Fitting a nanobody to a loop and helix surface of a DUF3783 protein

How can a binder grip a surface made largely of loop? This site on the DUF3783 domain-containing protein from Shuttleworthia mixes charged, polar and oily residues along a long loop, with helices beside it. A binder must cover nonpolar groups while replacing the hydrogen bonds that polar groups would otherwise make with water. Every structure and binding outcome here is computed, not measured.

Target sequence: MTRKLLLFCVDQDRLREIRRLAQRMDIEVVRIERPGYWQKLGYLAKMTGFTEESRVYMGAEFPEEMMLMVGFGSRDLDWFLAAWKETGLPPVRLKAMATQTNLQWSPVALFQELFEEDRQMRFGS

Starting nanobody: EVQLQASGGGFVQPGGSLRLSCAASGYIFRLLGMGWFRQAPGKEREFVSAISADEGGTTYYADSVKGRFTISRDNSKNTVYLQMNSLRAEDTATYYCAPAAYTRSTNKFVAVGYWGQGTQVTVSS

This is the structural model for those sequences.
Amino acid sequence: MTRKLLLFCVDQDRLREIRRLAQRMDIEVVRIERPGYWQKLGYLAKMTGFTEESRVYMGAEFPEEMMLMVGFGSRDLDWFLAAWKETGLPPVRLKAMATQTNLQWSPVALFQELFEEDRQMRFGS
Amino acid sequence: EVQLQASGGGFVQPGGSLRLSCAASGYIFRLLGMGWFRQAPGKEREFVSAISADEGGTTYYADSVKGRFTISRDNSKNTVYLQMNSLRAEDTATYYCAPAAYTRSTNKFVAVGYWGQGTQVTVSS
């Protein structure tokens, strides 16, 4: 099982920083470009059983970074976040672990979900 | 949860005008390219017009409506508009708004995601 980070809306400097951390931990990093924002997340993670979407995203870039952790167990998550904290790098605020359910979603759908969850936690619901 | 509500349809004589509106909820609307699509009885849904999410909003039109229809958007109201002028009997259809995606293989725009109900436009001869 290969652990991967799918990254959205990260610039080159941020990408380099995240790759340095991920390399030490044997985690693959994949930056997803906007034309792919309608693909299924499982397809973007190069998993079997996902069909390529022929429709190209023509929307704007997300207003902030997003990260999907693929192939992570709960211990992997704790280990990775602790290592991230040790680096002093700013966290990626919108993040999730991949699940059978959300791997069927697009980056647009994931972003909408995480953005709304984050907003509700910050401003109440 | 994104909701799309098309309105503004009605009955009009050939040569007349109508203005359709598509109201959306949720922040994600501002990120999406949006389109108008229509379906006449017994026919497949077809592309009418699209507008990108970029600043300045690039517009696209089906050949059958170029010069007669104008798409626009107002992100402050989360709304997309379709101004329809010089209406013809063949414009009779149910009009739907939806997020738009580009299909490289056909060089055409297609709808993605949720359609909503749509609004009936009838051009009586």
């Amino acid at each position: 099982m290969t652990r991967k980070l799918l990254l959205f809306c990260v610039d080159q400097d941020r990408l380099r920083e995240i790759r340095r951390l991920a390399q030490r931990m044997d985690i693959e990093v994949v930056r997803i470009e906007r034309p792919g924002y309608w693909q299924k997340l499982g397809y973007l993670a190069k998993m079997t059983g996902f069909t390529e979407e022929s429709r190209v995203y023509m929307g704007a870039e997300f207003p902030e970074e997003m990260m999907l952790m693929v192939g992570f167990g709960s211990r992997d998550l704790d280990w990775f976040l602790a290592a991230w904290k040790e680096t002093g790098l700013p966290p990626v605020r919108l993040k999730a672990m991949a699940t059978q359910t959300n791997l069927q979603w697009s980056p647009v759908a994931l972003f909408q979900e995480l953005f709304e969850e984050d907003r509700q936690m910050r401003f109440g619901s | 949860e994104v909701q799309l509500q098309a309105s503004g349809g009605g009955f009009v004589q050939p040569g007349g005008s109508l203005r359709l509106s598509c109201a959306a909820s949720g922040y994600i609307f501002r990120l999406l390219g949006m389109g108008w699509f229509r379906q006449a009885p017994g026919k497949e849904r077809e592309f009418v017009s699209a507008i990108s999410a970029d600043e300045g909003g690039t517009t696209y039109y089906a050949d059958s409506v170029k010069g007669r229809f104008t798409i626009s958007r107002d992100n402050s109201k989360n709304t997309v508009y379709l101004q329809m002028n010089s209406l013809r009997a063949e414009d009779t259809a149910t009009y739907y708004c939806a997020p738009a995606a580009y299909t490289r293989s056909t060089n055409k725009f297609v709808a993605v995601g949720y359609w909503g109900q749509g609004t009936q436009v009838t051009v009586s001869s």

Numbering is sequential along each chain and follows no antibody scheme. Substitutions are always in the binder, whose binding loops are CDR1, CDR2 and CDR3. Each mutant is made from and compared with the current lead, initially the starting nanobody.

After G33A in CDR1, is the binder predicted to attach better? Yes, far better. Glycine only grazes target M58 and G59, whereas alanine settles against M58. The added methyl probably fills a small gap and may also steady the backbone. This mutant becomes the current lead.

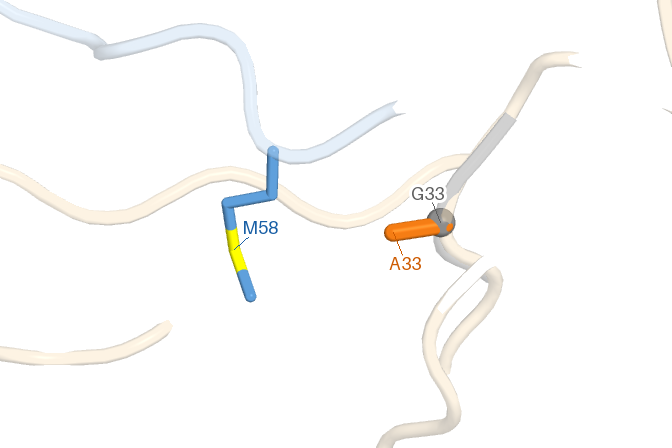
G33A beside target M58, with the old side chain in gray, the new one in orange and the target in blue. Only one of the repeated predictions is pictured each time, with dashes for its possible hydrogen bonds; the text follows the consensus of the predictions, so the two can differ.

Does A100V in CDR3 raise predicted binding? It doesn't; binding is flat. Valine, like alanine, only brushes target M58, so its extra carbons seem to find little to cover. The current lead keeps A100.

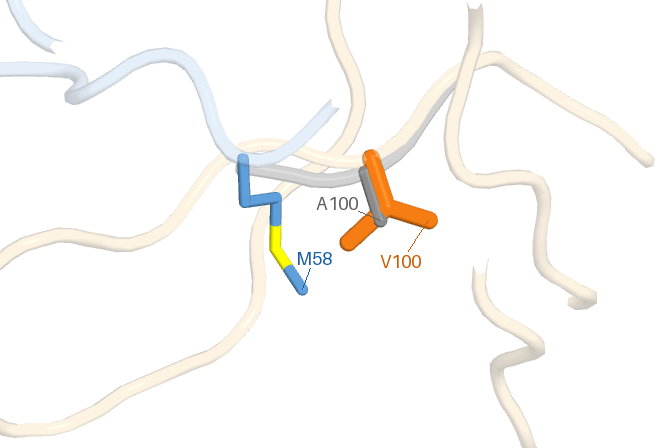
A100V with target M58.

True or false: S52T + T106S, in CDR2 and CDR3, is expected to cost some binding. False; predicted binding is retained. Neither position holds a steady contact with the target before or after, which may be why exchanging these small hydroxyl side chains matters little. Neither substitution is kept.

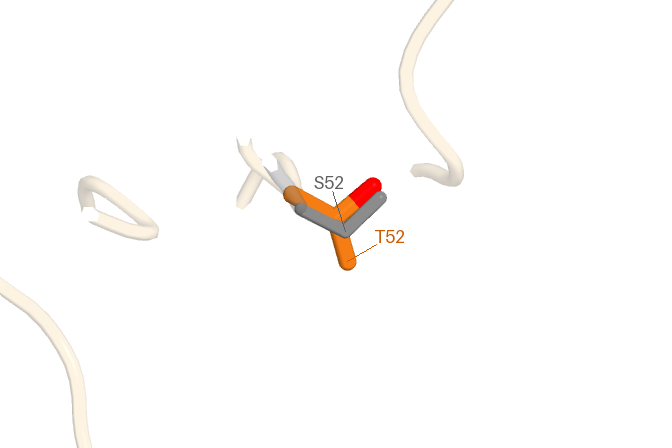
S52T, with no target residue close enough to draw.

Does the modelled binder hold on better with A100F + Y102A in CDR3? No, it holds less well. F100 rests against target M58 more fully than alanine does, but position 102 loses its own contact with M58, keeping only its backbone hydrogen bond to target V56. The new ring may be a poor replacement for the lost one, though the two effects cannot be separated. The current lead stands.

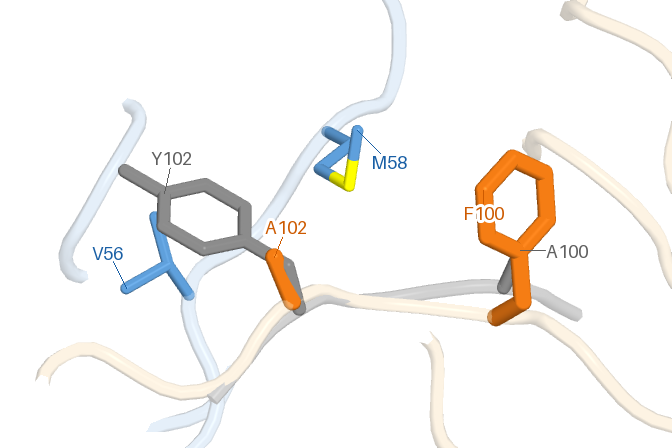
A100F + Y102A with target V56 and M58.

Does L32F in CDR1 raise computed binding? It does. Leucine meets target W38, while phenylalanine also reaches V108 and Q112 on a target helix, suggesting that the larger ring bridges loop and helix. Nearby contacts shift too: binder I28 gains target F111 and F115 and a backbone hydrogen bond to Q112, binder Y27 leaves target P63 and F115, and binder L31 loses its backbone bond to target A60. L32F joins the current lead.

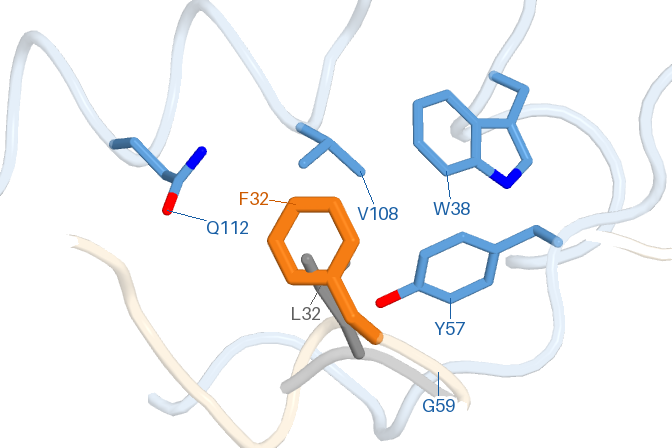
L32F with target W38, Y57, G59, V108 and Q112.

True or false: A33V + A53P, in CDR1 and CDR2, would cost predicted binding. True, and the loss is large. V33 still meets target M58. P53 lies against target G59 and A60 but lacks alanine's backbone hydrogen bond to M58, and binder I28 loses much of its hold on the helix. Proline has no backbone NH to donate, and valine may crowd a small space, so either could be responsible. Both are dropped.

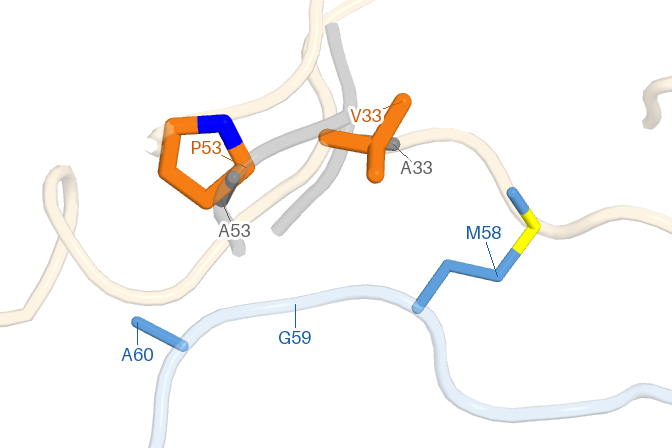
A33V + A53P with target M58, G59 and A60.

Is attachment expected to improve after F32V + T103H, in CDR1 and CDR3? No, it is predicted to be much weaker. V32 keeps target W38 but falls short of V108 and Q112. Binder Y27 replaces I28 against target F111 and F115, and binder R30 loses a backbone bond to target A60. H103 adds a hydrogen bond to target S54, which threonine only skims, so the shortened side chain at 32 is the likelier cause. The current lead is unchanged.

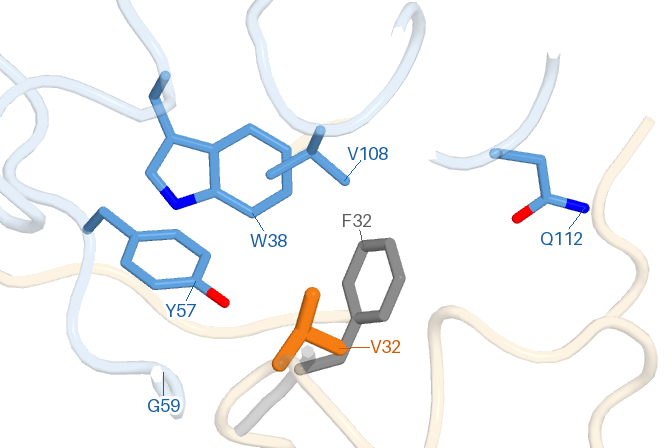
F32V with target W38, Y57, G59, V108 and Q112.

Does L31G in CDR1 raise modelled binding? It doesn't; it lowers it sharply. Leucine leans on target F62 while its backbone hydrogen-bonds to target Y57. The mutant cannot be placed reliably on the target, so its contacts are unknown. Glycine plausibly removes a nonpolar anchor and loosens CDR1. L31 stays.

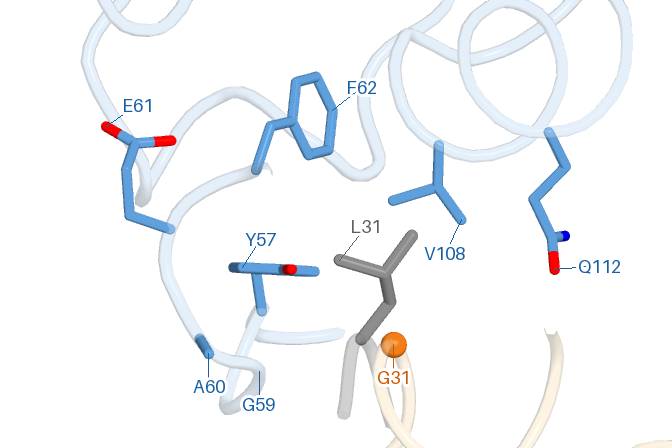
L31G laid onto the earlier design's pose, with target residues including Y57, A60, F62 and V108.

True or false: A53M + T103D, in CDR2 and CDR3, is predicted to weaken binding. False; the mutant gains predicted binding. M53 keeps the backbone bond to target M58 and extends its contact from target G59 to A60. D103 turns a glancing approach into a hydrogen bond with target S54 and contact with target R55, which binder V110 now meets too. Broader nonpolar cover and an acid near arginine may both help, but neither is tested alone. Both enter the current lead.

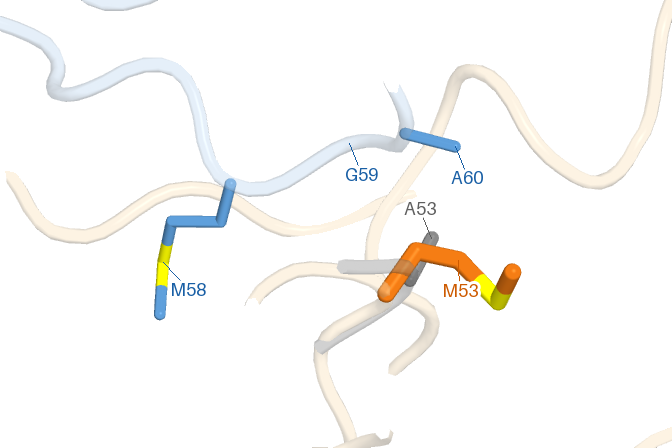
A53M with target M58, G59 and A60.

With I28L + D103I, in CDR1 and CDR3, is the binder predicted to attach better? No, far less well. L28 still meets target F111, Q112 and F115 but loses the backbone bond to Q112. I103 stays against target R55 but has no charge, and its side chain cannot hydrogen-bond to target S54. Binder R104 also loses its backbone bond to S54. The missing polar links probably outweigh a new contact between binder Y27 and target R119. Neither substitution is carried forward.

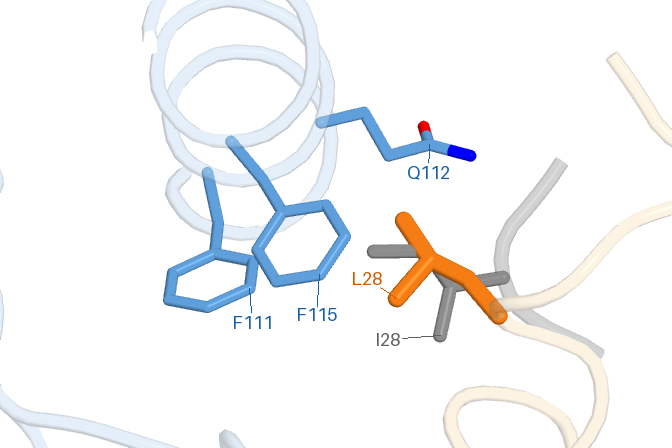
I28L with target F111, Q112 and F115.

Does R104D in CDR3 increase expected binding? It doesn't; it lowers it. The backbone bond to target S54 survives, but aspartate loses arginine's contact with target V56, and binder L31 slips from target V108. The shorter reach may matter, as may a negative charge near target E52 and E53. The current lead keeps R104.

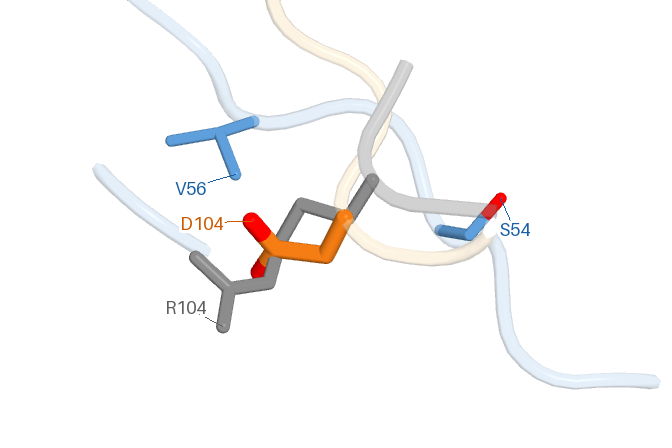
R104D with target S54 and V56.

True or false: A33P + Y102N, in CDR1 and CDR3, would cost computed binding. True, a great deal of it. In the current lead, A33 sits against target M58 and Y102 pairs backbones with target V56. The mutant has no dependable modelled position, so contacts cannot explain the loss, although proline might distort CDR1. Both substitutions are discarded.

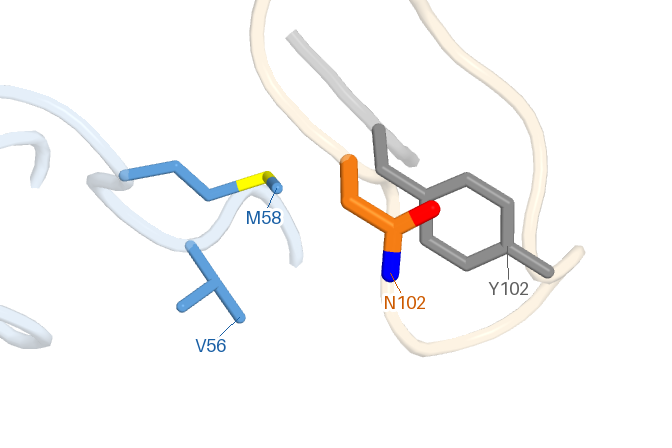
Y102N with target V56 and M58.

After F109W in CDR3, does the modelled binder attach better? No, about as before. Either aromatic side chain lies against target M58, and with tryptophan present, binder Y60 loses its contact with that methionine. The larger ring may simply trade one contact for another. The current lead is unchanged.

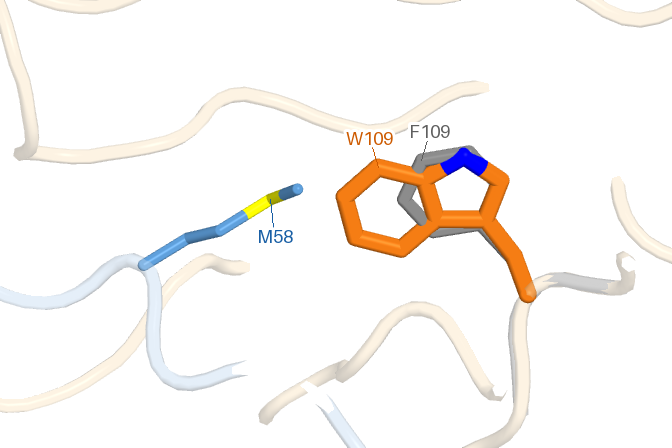
F109W with target M58.

Does I28P + F32L + S52T + M53G, across CDR1 and CDR2, raise predicted binding? It doesn't; it lowers it. P28 still touches target Q112 but gives up the hydrogen bond to it, along with target F111 and F115. L32 retains only target W38. T52 and G53 draw back from target M58, and the backbone bond at 53 disappears. Contact thins in both loops, so no single substitution can be blamed, and none is kept.

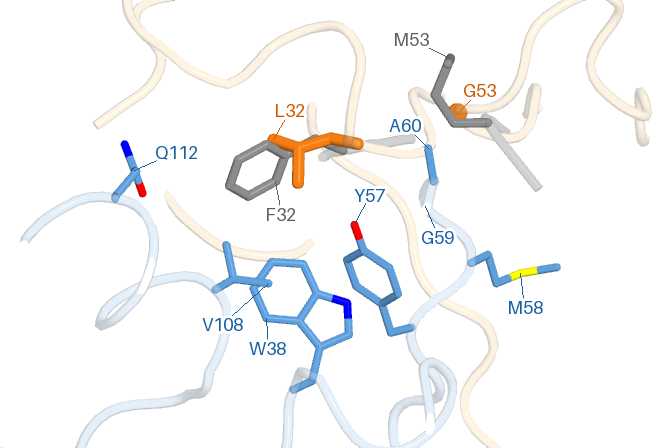
F32L + M53G with target residues including W38, M58, A60 and Q112.

True or false: S52P in CDR2 is expected to cost binding. True, predicted binding falls. Serine and proline both touch target M58, so the contacts do not explain the result. Proline may strain the backbone just beside the hydrogen bond made by binder M53. S52 stays.

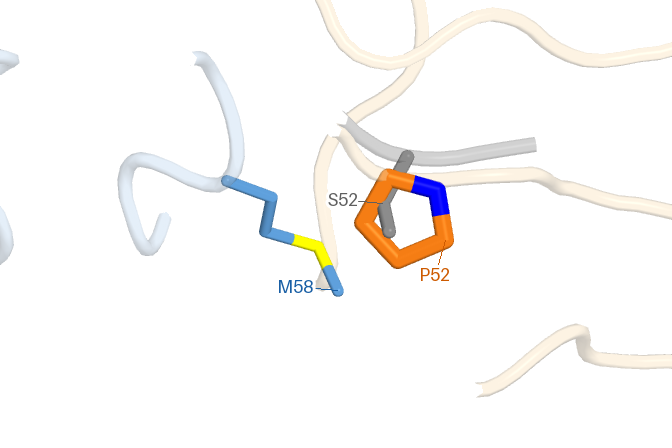
S52P with target M58.

Is the binder predicted to attach better after F109V in CDR3? No, much less well. Phenylalanine covers target M58, whereas valine makes no lasting target contact. Binder L31 also loses target V108, and binder S105 loses its hydrogen bond to target S54. Since tryptophan is tolerated here, the position seems to need a large side chain to reach the methionine. The current lead stands.

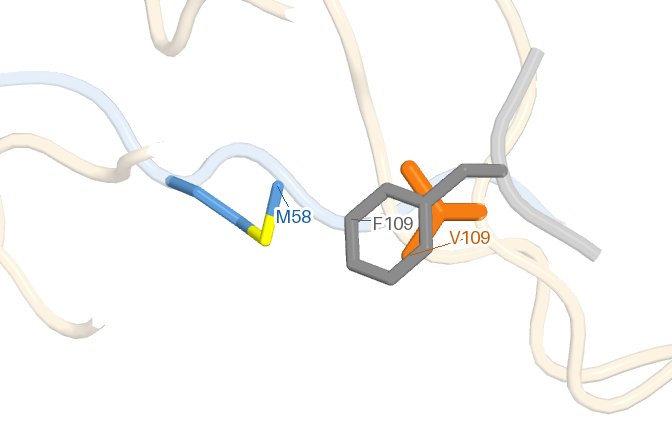
F109V with target M58.

Does F32L + M53L + S105D + F109W, spanning all three loops, raise computed binding? It does. L32 gives up target Q112 but meets target W38, Y57 and V108. L53 preserves the backbone bond to target M58 and the contacts with G59 and A60, while W109 stays against M58. D105 touches target S54 without serine's hydrogen bond. Binder Y27 returns to target P63 and F115, as binder I28 shifts to target V108 and loses F111, F115 and its bond to Q112. These trades reveal no single cause, though F109W alone is neutral and the earlier advantage of F32 may depend on its neighbors. This mutant becomes the current lead.

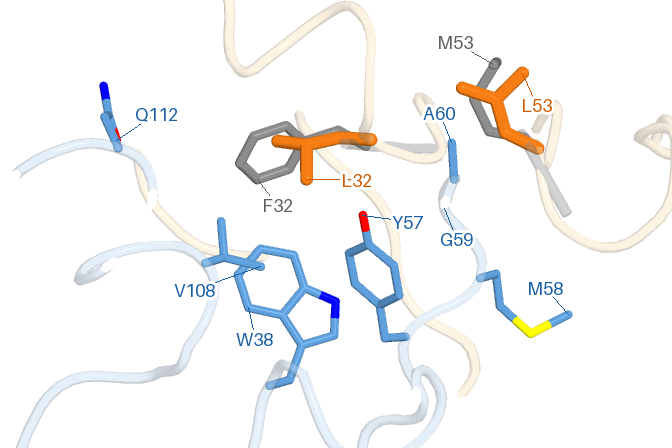
F32L + M53L with target residues including W38, Y57, M58 and V108.

That mutant is the best design overall, predicted to bind far better than the start and with a confidently modelled interface. It carries G33A + A53L + T103D + S105D + F109W, with position 32 back at leucine.

Final nanobody: EVQLQASGGGFVQPGGSLRLSCAASGYIFRLLAMGWFRQAPGKEREFVSAISLDEGGTTYYADSVKGRFTISRDNSKNTVYLQMNSLRAEDTATYYCAPAAYDRDTNKWVAVGYWGQGTQVTVSS

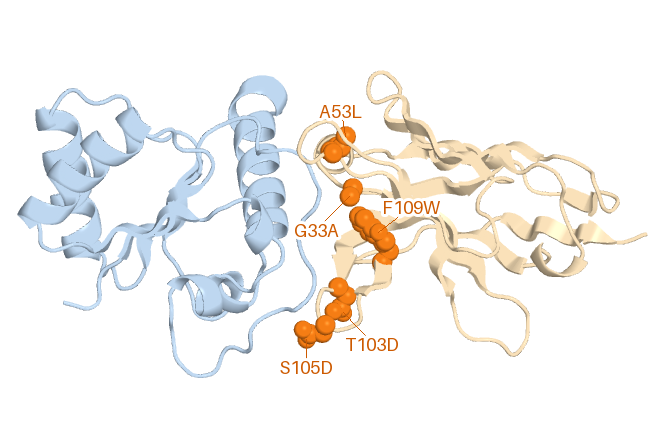
The whole final complex, with the target in pale blue, the binder in pale orange and the side chains that differ from the start as orange spheres.

The predictions favor a binder that surrounds target M58 and pairs with the backbone of its loop. Around that methionine, they favor alanine over glycine at binder position 33, serine at 52 and a large aromatic, phenylalanine or tryptophan, at 109. The better designs carry methionine or leucine at 53, covering target G59 and A60. Binder positions 31, 53, 54, 102 and 104 supply backbone hydrogen bonds along the loop.

Toward target W38 and the neighboring helix, the predictions favor substantial nonpolar side chains in CDR1: isoleucine at 28, leucine at 31, and phenylalanine or leucine at 32, depending on the other substitutions. At the polar end of the loop, they favor designs with binder D103 beside target S54 and R55, and binder R104, which meets target V56 and forms a salt bridge with target E52 in the final model.

The predictions argue against glycine at 31, proline at 52, aspartate at 104 and valine at 109, each tested alone. More tentatively, because the evidence comes from combined substitutions, they disfavor proline at 28, 33 or 53, valine at 32, a smaller residue in place of Y102 and a nonpolar one at 103.